Substitutions in an antibody Fv against a resolvase

The target, a resolvase from Alphaproteobacteria (possibly a single domain of it): MPVAVPVRLPAGMVEDAIVTEVRRILQTPEVVTRVLAALKRDQVSEAEAIAALHDFNTLWAQLFPLEQARIIQLLVRRVTVTAVGLEVDIRREGVAGVIREMIAPRDMEAAE

The starting Fv: VH: EVQLVESGGGLVQPGGSLRLSCATSGYFLFILIIHWVRQAPGKGLEWVASILNGDSNRNYNQRFKGRFTISLDKSKRTAYLQMNSLRAEDTAVYYCASSLFSFLAYWGQGTLVTVSS VL: DIQMTQSPSSLSASVGDRVTITCRASQSFSSVNDYYYHWYQQKPGKAPKVLISYAKRLRSGVPSRFSGSGSGTDFTLTISSLQPEDFATYYCQHKEDLPITFGQGTKVEIK

Folding the sequences together gives this model.
């Protein structure tokens, strides 16, 4: 059995790999399903959540580095470097937070 | 659902002090920036102060530095604005707002502060 | 001091009109591309609500008649066909890091 071995990588390559993995995970149906359960009281549809995550993905390159760092801290609980690659543990509530920020607030007062 | 509710506004004499509260719910506080923004009657919006991750990063509009202090109590999920040496020009509705990005996504209803003799 | 000036300060228009609001910084906030401009709508008695983020990114749920453009020091908000529910005051706002800077606002009235 291969044993996970710490691998020293250039800082930029590690950061890029983490970002790439986070963005890939955010596009998976399993993650969207789990996040929708957390957004149930916000009345966010699956289509809205998917669109919000796509919109966030296109925003990413426009964020300044401190914004990017804060977002990674929100989205990632833990990163494990193994002999096979990176294992990224995503915070479900963090993904919900990104979706909420990307969606315009509903006008609850207009509903009367 | 994200909610921000301000309280603590009222009438205060010039030179007095007042502490505003912003109760928050429905959001992770450890990475949000909480802001205070004010609006004098009939006037535009003016940024007052911001706080990130509790007391680790506090920032002020220089117009208010030394008179106003922002703080956050994570256990109570409440941000505060301590206002000292108040002047008539500080009369305004004070909003708290939160952001993850550089725009202010969520706002409270505002609390009115009136500084008058 | 970098100030943001909105033009016009107020306007009156009819339903269906095209409305353009301009925001200008007195000088650049940054020496590189600066997309950290946002547009807000505020109705009487209510808190502001963000319509457009990062110069041109329309928020989900905001009607497509709203659009944003510009870069550097000159930014515009356009309402392609004004509706009765669009009368409000509109603010531009800048924040790359700090400080947060608001324009003085533009009041839009339906004639």
């Amino acid at each position: 059995m291969p044993v996970a071995v710490p691998v020293r990588l250039p800082a930029g390559m590690v950061e890029d790999a983490i970002v790439t993995e986070v963005r890939r995970i955010l596009q998976t149906p399993e993650v969207v399903t789990r996040v929708l359960a957390a957004l149930k009281r916000d009345q966010v549809s699956e289509a809205e959540a998917i669109a919000a995550l796509h919109d966030f993905n296109t925003l990413w390159a426009q964020l300044f580095p401190l914004e990017q760092a804060r977002i990674i801290q929100l989205l990632v609980r833990r990163v494990t470097v193994t002999a096979v690659g990176l294992e990224v543990d995503i915070r479900r509530e963090g993904v919900a937070g990104v979706i909420r920020e990307m969606i315009a607030p509903r006008d609850m007062e207009a509903a009367e | 659902e994200v909610q921000l509710v301000e309280s603590g506004g009222g009438l205060v004499q010039p030179g007095g002090s007042l502490r505003l509260s912003c109760a928050t719910s429905g959001y992770f506080l450890f990475i949000l920036i909480i802001h205070w923004v004010r609006q004098a009657p009939g006037k535009g919006l003016e940024w007052v102060a911001s706080i990130l991750n509790g007391d680790s990063n506090r920032n002020y509009n220089q117009r208010f530095k030394g008179r106003f202090t922002i703080s956050l109590d994570k256990s109570k999920r409440t941000a505060y604005l301590q206002m000292n040496s108040l002047r008539a020009e500080d009369t305004a509705v004070y909003y708290c707002a939160s952001s993850l990005f550089s725009f202010l996504a969520y706002w409270g209803q505002g609390t009115l502060v009136t500084v008058s003799s | 001091d970098i100030q943001m000036t909105q033009s016009p300060s107020s306007l009156s228009a009819s339903v269906g009109d095209r409305v353009t609001i301009t925001c200008r910084a007195s000088q650049s906030f940054s020496s590189v591309n600066d997309y950290y401009y946002h547009w807000y709508q505020q109705k009487p008695g209510k808190a502001p609500k963000v319509l457009i983020s990062y110069a041109k990114r329309l928020r989900s749920g905001v009607p497509s008649r709203f659009s944003g453009s510009g870069s550097g020091t000159d930014f515009t908000l356009t309402i392609s066909s004004l509706q009765p529910e669009d009368f409000a005051t509109y603010y531009c706002q800048h924040k790359e890091d700090l400080p947060i800077t608001f324009g003085q606002g533009t009041k839009v009235e339906i004639k």

The site was largely helical. On the heavy chain (HC), CDR-H3 lay against a hydrophobic patch including target F56, L59, L63, I71, L74 and V98, bordered by the charged E67, R70 and E101. The light chain (LC) met target F64 through CDR-L1, and the D55 helix and I103–A104 loop through CDR-L2.

Numbering is sequential along each chain and follows no antibody scheme. Binder residues are marked HC or LC, and unmarked residues belong to the target. All structures and outcomes here were computed, and none was measured. Each trial was compared with the best design up to then, called the parent sequence.

Trial 1 made HC F28W/F101M/Y106H, and modelled binding fell far below that of the parent sequence. The variant could not be placed reliably, leaving only the old contacts as a guide. HC F101 had nestled among F56, L59, L63 and I71, HC F28 had touched E93, and HC Y106 had hydrogen-bonded to the R100 backbone. Losing the ring from the hydrophobic patch was a plausible cause, though not an isolated one.

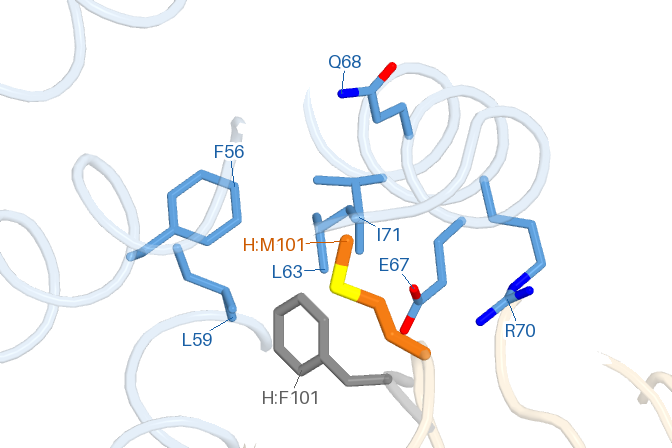
HC F101M overlaid on the parent pose near target F56, L59, L63 and I71, with the old side chain gray, the new one orange and target residues blue. Each close-up shows one of several predicted models, with close polar atoms joined by dashes; a bond that most other predictions lack is treated as absent in the text.

Under HC F101M and LC Y54Q/S60D, in trial 2, predicted affinity dropped sharply. No dependable structure emerged. LC Y54 had rested on L59 and L63 and hydrogen-bonded to E67, while LC S60 had lain against I103. Removing the rings of HC F101 and LC Y54 together probably left L59 and L63 poorly covered.

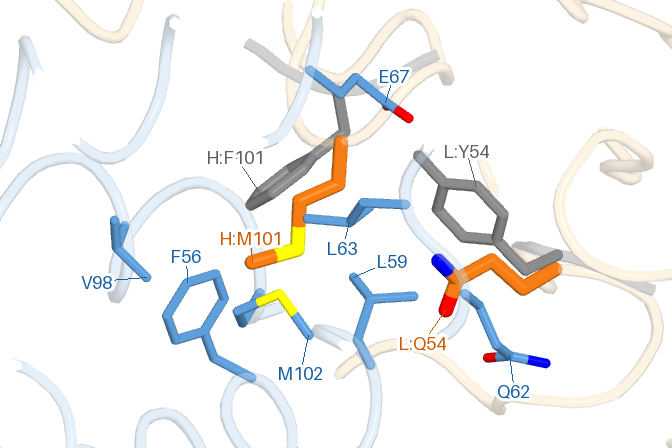
HC F101M and LC Y54Q overlaid on the parent pose near target L59, L63 and E67.

With HC A105S and LC Y35R, in trial 3, the binder likely ranked above the parent sequence. Both original residues had only grazed the target. The hydroxyl of HC S105, in CDR-H3, now hydrogen-bonded to E101, while LC R35, in CDR-L1, lay along Q62 and F64 and bonded to the L63 backbone. Either new hydrogen-bond donor may have outweighed the contacts lost with G94 and I103. Both substitutions were carried forward.

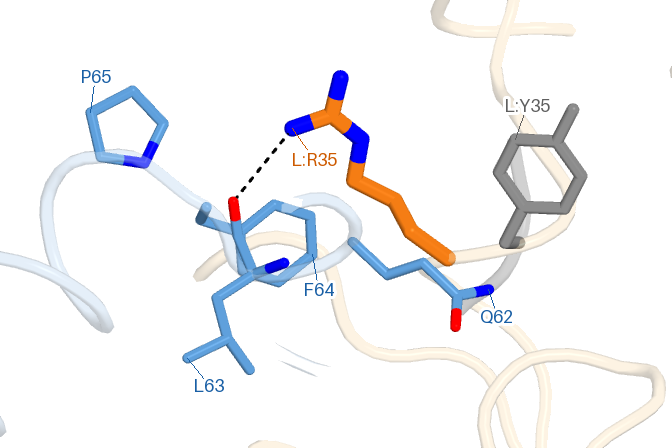
LC Y35R beside target Q62, L63 and F64.

Trial 4, HC S105V with LC Y54E/R59S, was predicted to bind far more loosely than the parent sequence, and its placement was uncertain. Valine could not keep the hydrogen bond from HC S105 to E101, and serine probably lacked the reach of LC R59 toward the E101 backbone. LC Y54E also put a negative charge where tyrosine had bonded to E67, inviting repulsion.

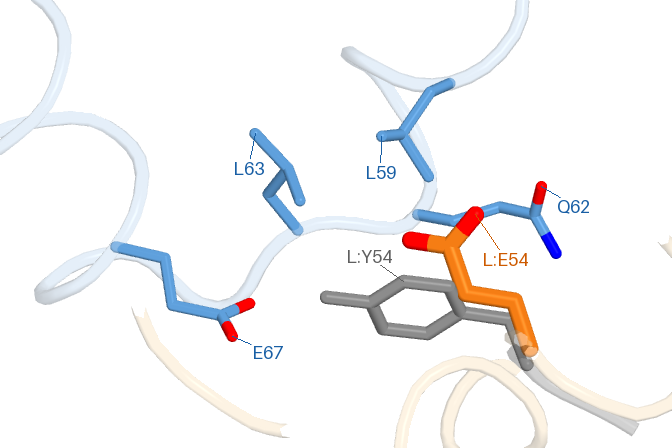
LC Y54E overlaid on the parent pose near target L59 and E67.

In trial 5, the binder bearing HC F101G and LC Y36F/K95Y badly underperformed the parent sequence in the prediction. Its position on the target was unresolved. LC Y36 had leaned on F64, which LC K95 only brushed. Glycine removed the whole HC F101 side chain from the hydrophobic patch and may have loosened CDR-H3, making it the main suspect, though an unproven one.

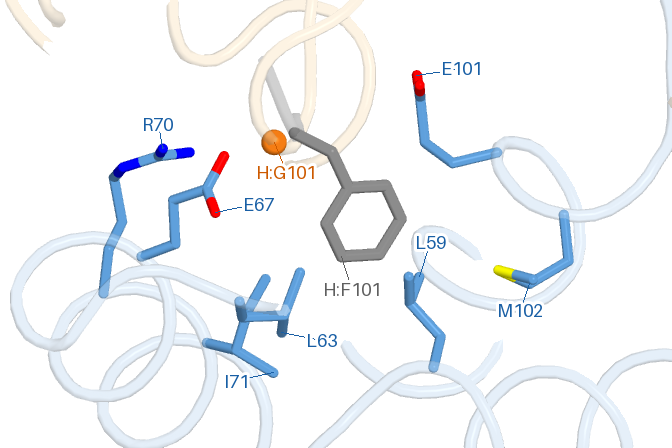
HC F101G overlaid on the parent pose among target L59, L63, I71 and M102.

After LC V32P/D97E, in trial 6, modelled binding moved downward relative to the parent sequence. Neither position, in CDR-L1 and CDR-L3 respectively, touched the target consistently before or after, so the contacts did not explain the decline. Proline might have restricted the shape of its loop.

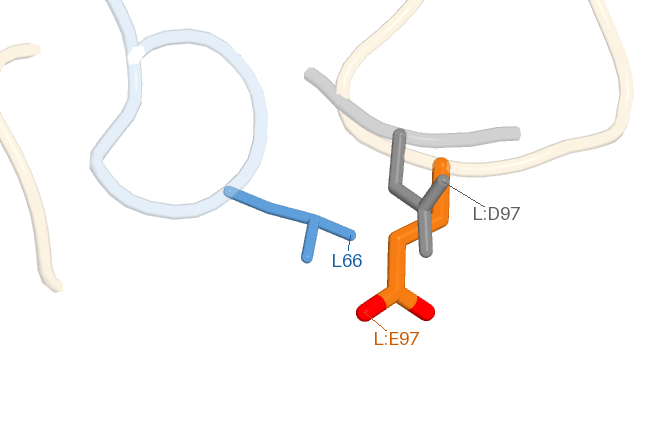
LC D97E with target L66.

Under HC F101R/Y106E, in trial 7, computed affinity declined. The binder sat differently, with HC R101 forming a salt bridge to E67 and lying against Q62, L63 and F64, no longer against F56, L59 or I71. HC E106 lost the tyrosine's hold on R100 and P105. The salt bridge apparently did not repay these losses.

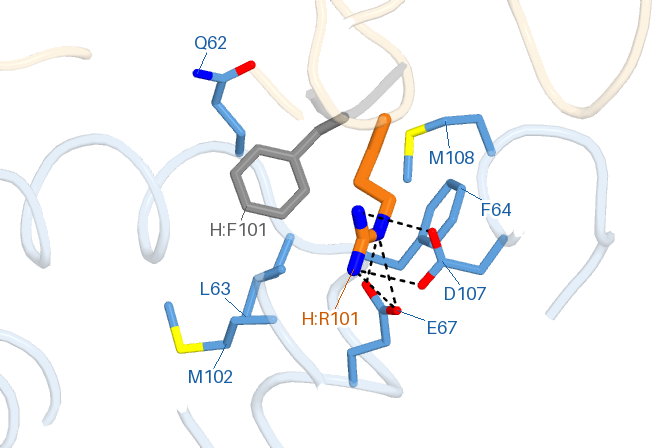
HC F101R near target Q62, L63, F64 and E67, with the parent overlaid on the variant's pose.

With HC I31Y and LC R59L, in trial 8, the binder was predicted to rank alongside the parent sequence, which was retained. In CDR-H1, HC Y31 kept isoleucine's contact with L74, reached Q73 and hydrogen-bonded to R91. LC L59 gave up a hydrogen bond to the E101 backbone and added packing against I103. A gain and a loss may have cancelled, or both changes may have been neutral.

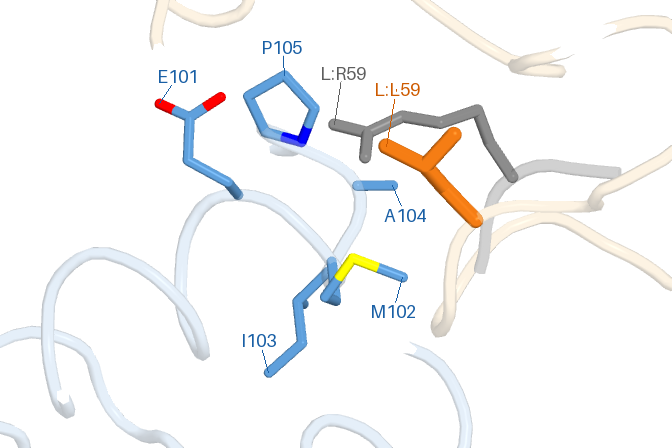
LC R59L beside target E101, I103 and A104.

Trial 9, HC I31Y/L32Y with LC D97E, was predicted to bind more tightly than the parent sequence. HC Y31 again reached Q73, L74 and R91, and its backbone bonded to R70. HC Y32 settled against E101, which leucine had scarcely reached, and LC R59 regained its bond to the I103 backbone. LC E97 made no lasting contact, so the larger tyrosines seemed the likelier contributors, although neither was tested alone. All three substitutions were carried forward.

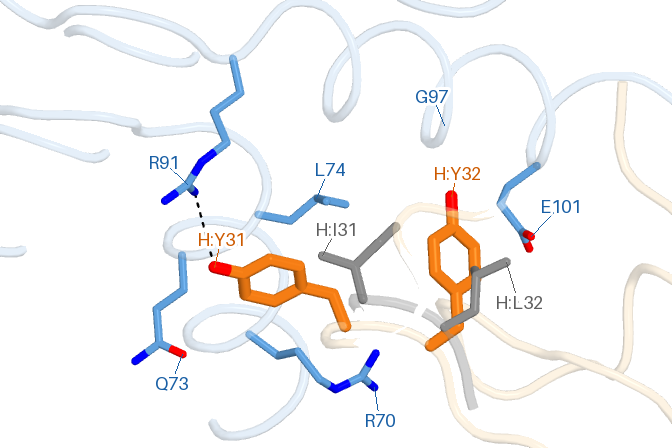
HC I31Y/L32Y against target R70, Q73, L74, R91 and E101.

In trial 10, the binder bearing HC I33L/G54N and LC K56S underperformed the parent sequence in the model. HC I33 had pressed against R70, but the differently branched leucine only skimmed it. The other two positions had no stable contact in either form. Elsewhere, losses including the HC Y31 bond to R91 and the LC K49 salt bridge to D107 may have outweighed new bonds to E67 and A104.

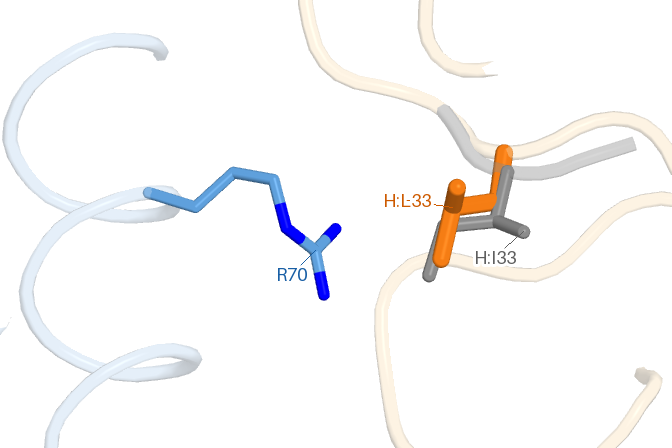
HC I33L beside target R70.

After HC L52D and LC R59L, in trial 11, modelled binding moved steeply downward. HC L52, in CDR-H2, had lain against R70, and aspartate hardly reached it despite the complementary charge. LC L59 exchanged hydrogen bonds to the E101 and I103 backbone for packing. Because LC R59L had been tolerated in trial 8, suspicion fell more on HC L52D, although the surrounding sequence differed.

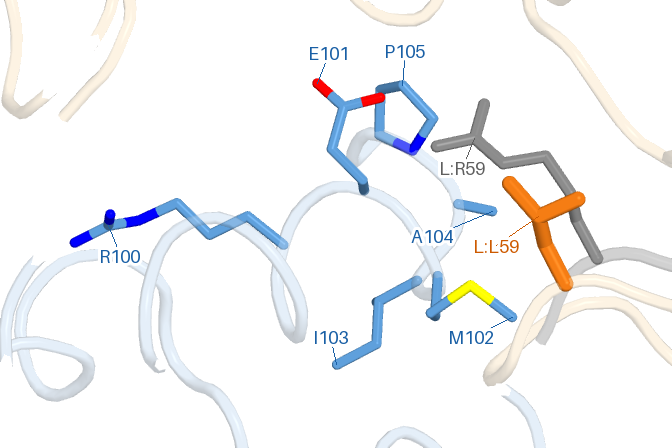
LC R59L beside target E101, M102, I103 and A104.

Under HC L100N and LC S60R, in trial 12, predicted affinity fell a long way. HC N100 hydrogen-bonded to R70 and E101 but lost leucine's packing against I71 and V98. LC R60 gained a salt bridge to D55 while leaving I103, and the binder shifted. The added polar bonds seemed a poor trade for nonpolar fit.

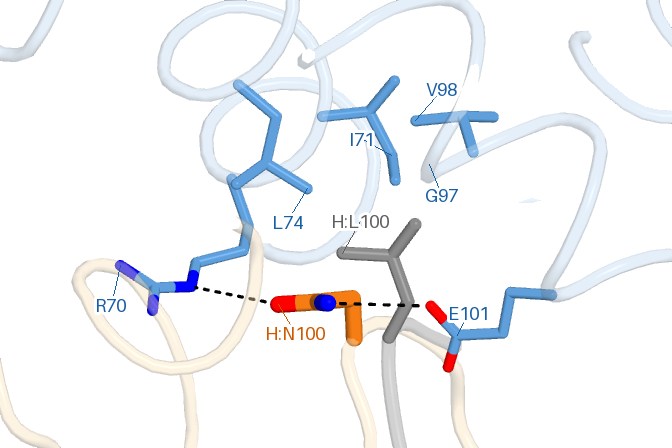
HC L100N among target R70, I71, L74, V98 and E101.

With LC K95A/I100T, in trial 13, the binder likely ranked far below the parent sequence. Direct contacts explained little, since LC K95 had only brushed F64 and LC I100 had no regular partner on the target. Yet HC S102 lost its side-chain bond to E67, LC R35 left F64, and LC K46 lost its salt bridge to E109. The two CDR-L3 residues may have supported neighbouring loops.

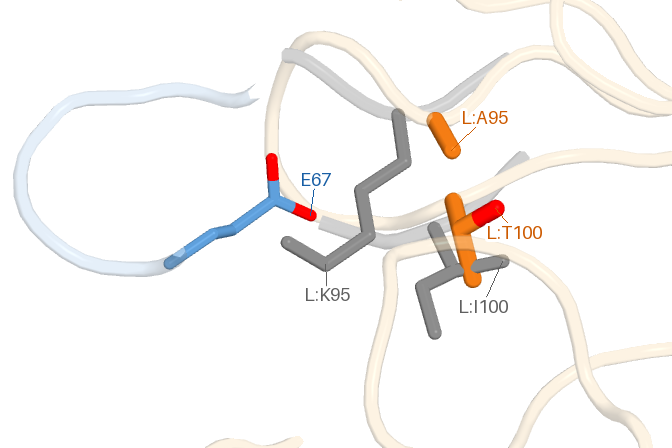
LC K95A/I100T with target E67.

Trial 14, HC L100E/F103L, was expected to bind much more loosely than the parent sequence, and it yielded no trustworthy structure. HC L100 had fitted against I71, L74, V98 and E101, whereas HC F103 had made only glancing contact with E101. Burying a carboxylate among nonpolar residues, next to another glutamate, was probably costly.

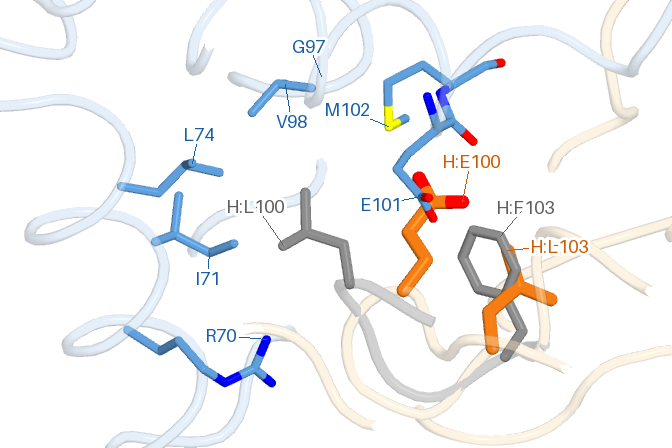
HC L100E/F103L overlaid on the parent pose near target I71, L74, V98 and E101.

In trial 15, the binder bearing HC F28W and LC E96I fell far short of the parent sequence in predicted binding. HC F28 had rested on L74 and R91, but tryptophan met E93 instead, perhaps being too bulky for the same space. LC I96 lost glutamate's faint contact with F64, and HC L52 came away from R70. Either substitution could have contributed.

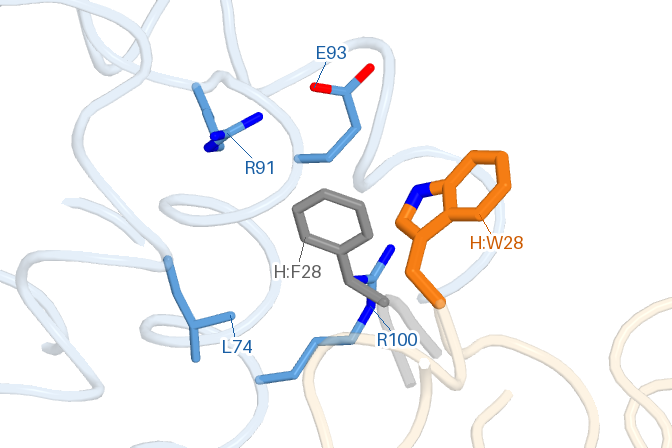
HC F28W near target L74, R91 and E93.

After LC R35K/Y36T, in trial 16, modelled binding sank far below that of the parent sequence. LC K35 kept arginine's packing and added hydrogen bonds to the backbone of A61, Q62 and L63, while LC T36 still touched F64. These local contacts did not account for the drop. Threonine may have covered F64 less well than a ring, and HC S102 again lost its side-chain bond to E67.

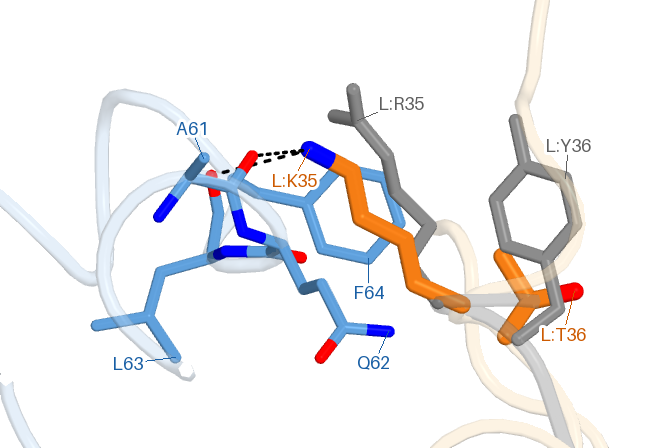
LC R35K/Y36T beside target A61, Q62, L63 and F64.

The best design came from trial 9. It carried HC I31Y/L32Y/A105S and LC Y35R/D97E and was predicted to bind far better than the starting Fv, with moderate confidence in its modelled interface.

Its sequence: VH: EVQLVESGGGLVQPGGSLRLSCATSGYFLFYYIIHWVRQAPGKGLEWVASILNGDSNRNYNQRFKGRFTISLDKSKRTAYLQMNSLRAEDTAVYYCASSLFSFLSYWGQGTLVTVSS VL: DIQMTQSPSSLSASVGDRVTITCRASQSFSSVNDRYYHWYQQKPGKAPKVLISYAKRLRSGVPSRFSGSGSGTDFTLTISSLQPEDFATYYCQHKEELPITFGQGTKVEIK

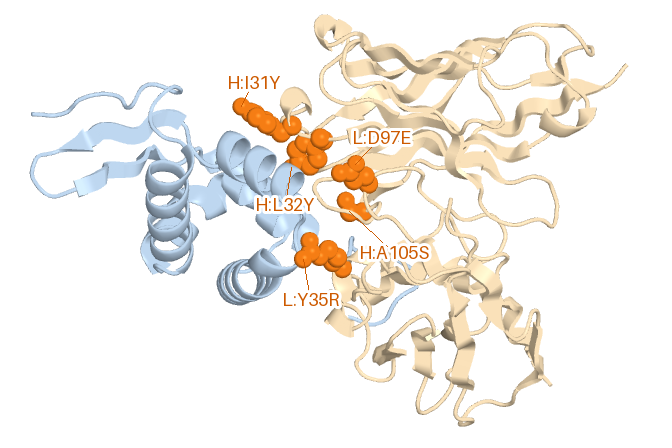
The whole final complex, with the target pale blue, the binder pale orange and side chains that differ from the start as orange spheres.

Against this target, the predictions favored a nonpolar core, with leucine at HC 100 and phenylalanine at HC 101 covering the patch around L59, L63, I71 and L74. Around it, they favored HC Y31 reaching R91, HC Y32 and the small hydroxyl of HC S105 meeting E101, and LC R35 and LC Y36 against F64. The best design also kept HC F28 on L74, aliphatic HC I33 and HC L52 on R70, aromatic LC Y54 on L59, and the long donors LC R57 and LC R59 bonding to D55 and the E101–I103 backbone respectively. Since substitutions always came in groups, these preferences remained inferences.

The predictions disfavored variants that put charged, polar or smaller residues in the core, acids beside E67, or tryptophan at HC 28. They also cautioned against disturbing LC K95 and LC I100, however little these touched the target, and against trading established packing for extra hydrogen bonds or salt bridges.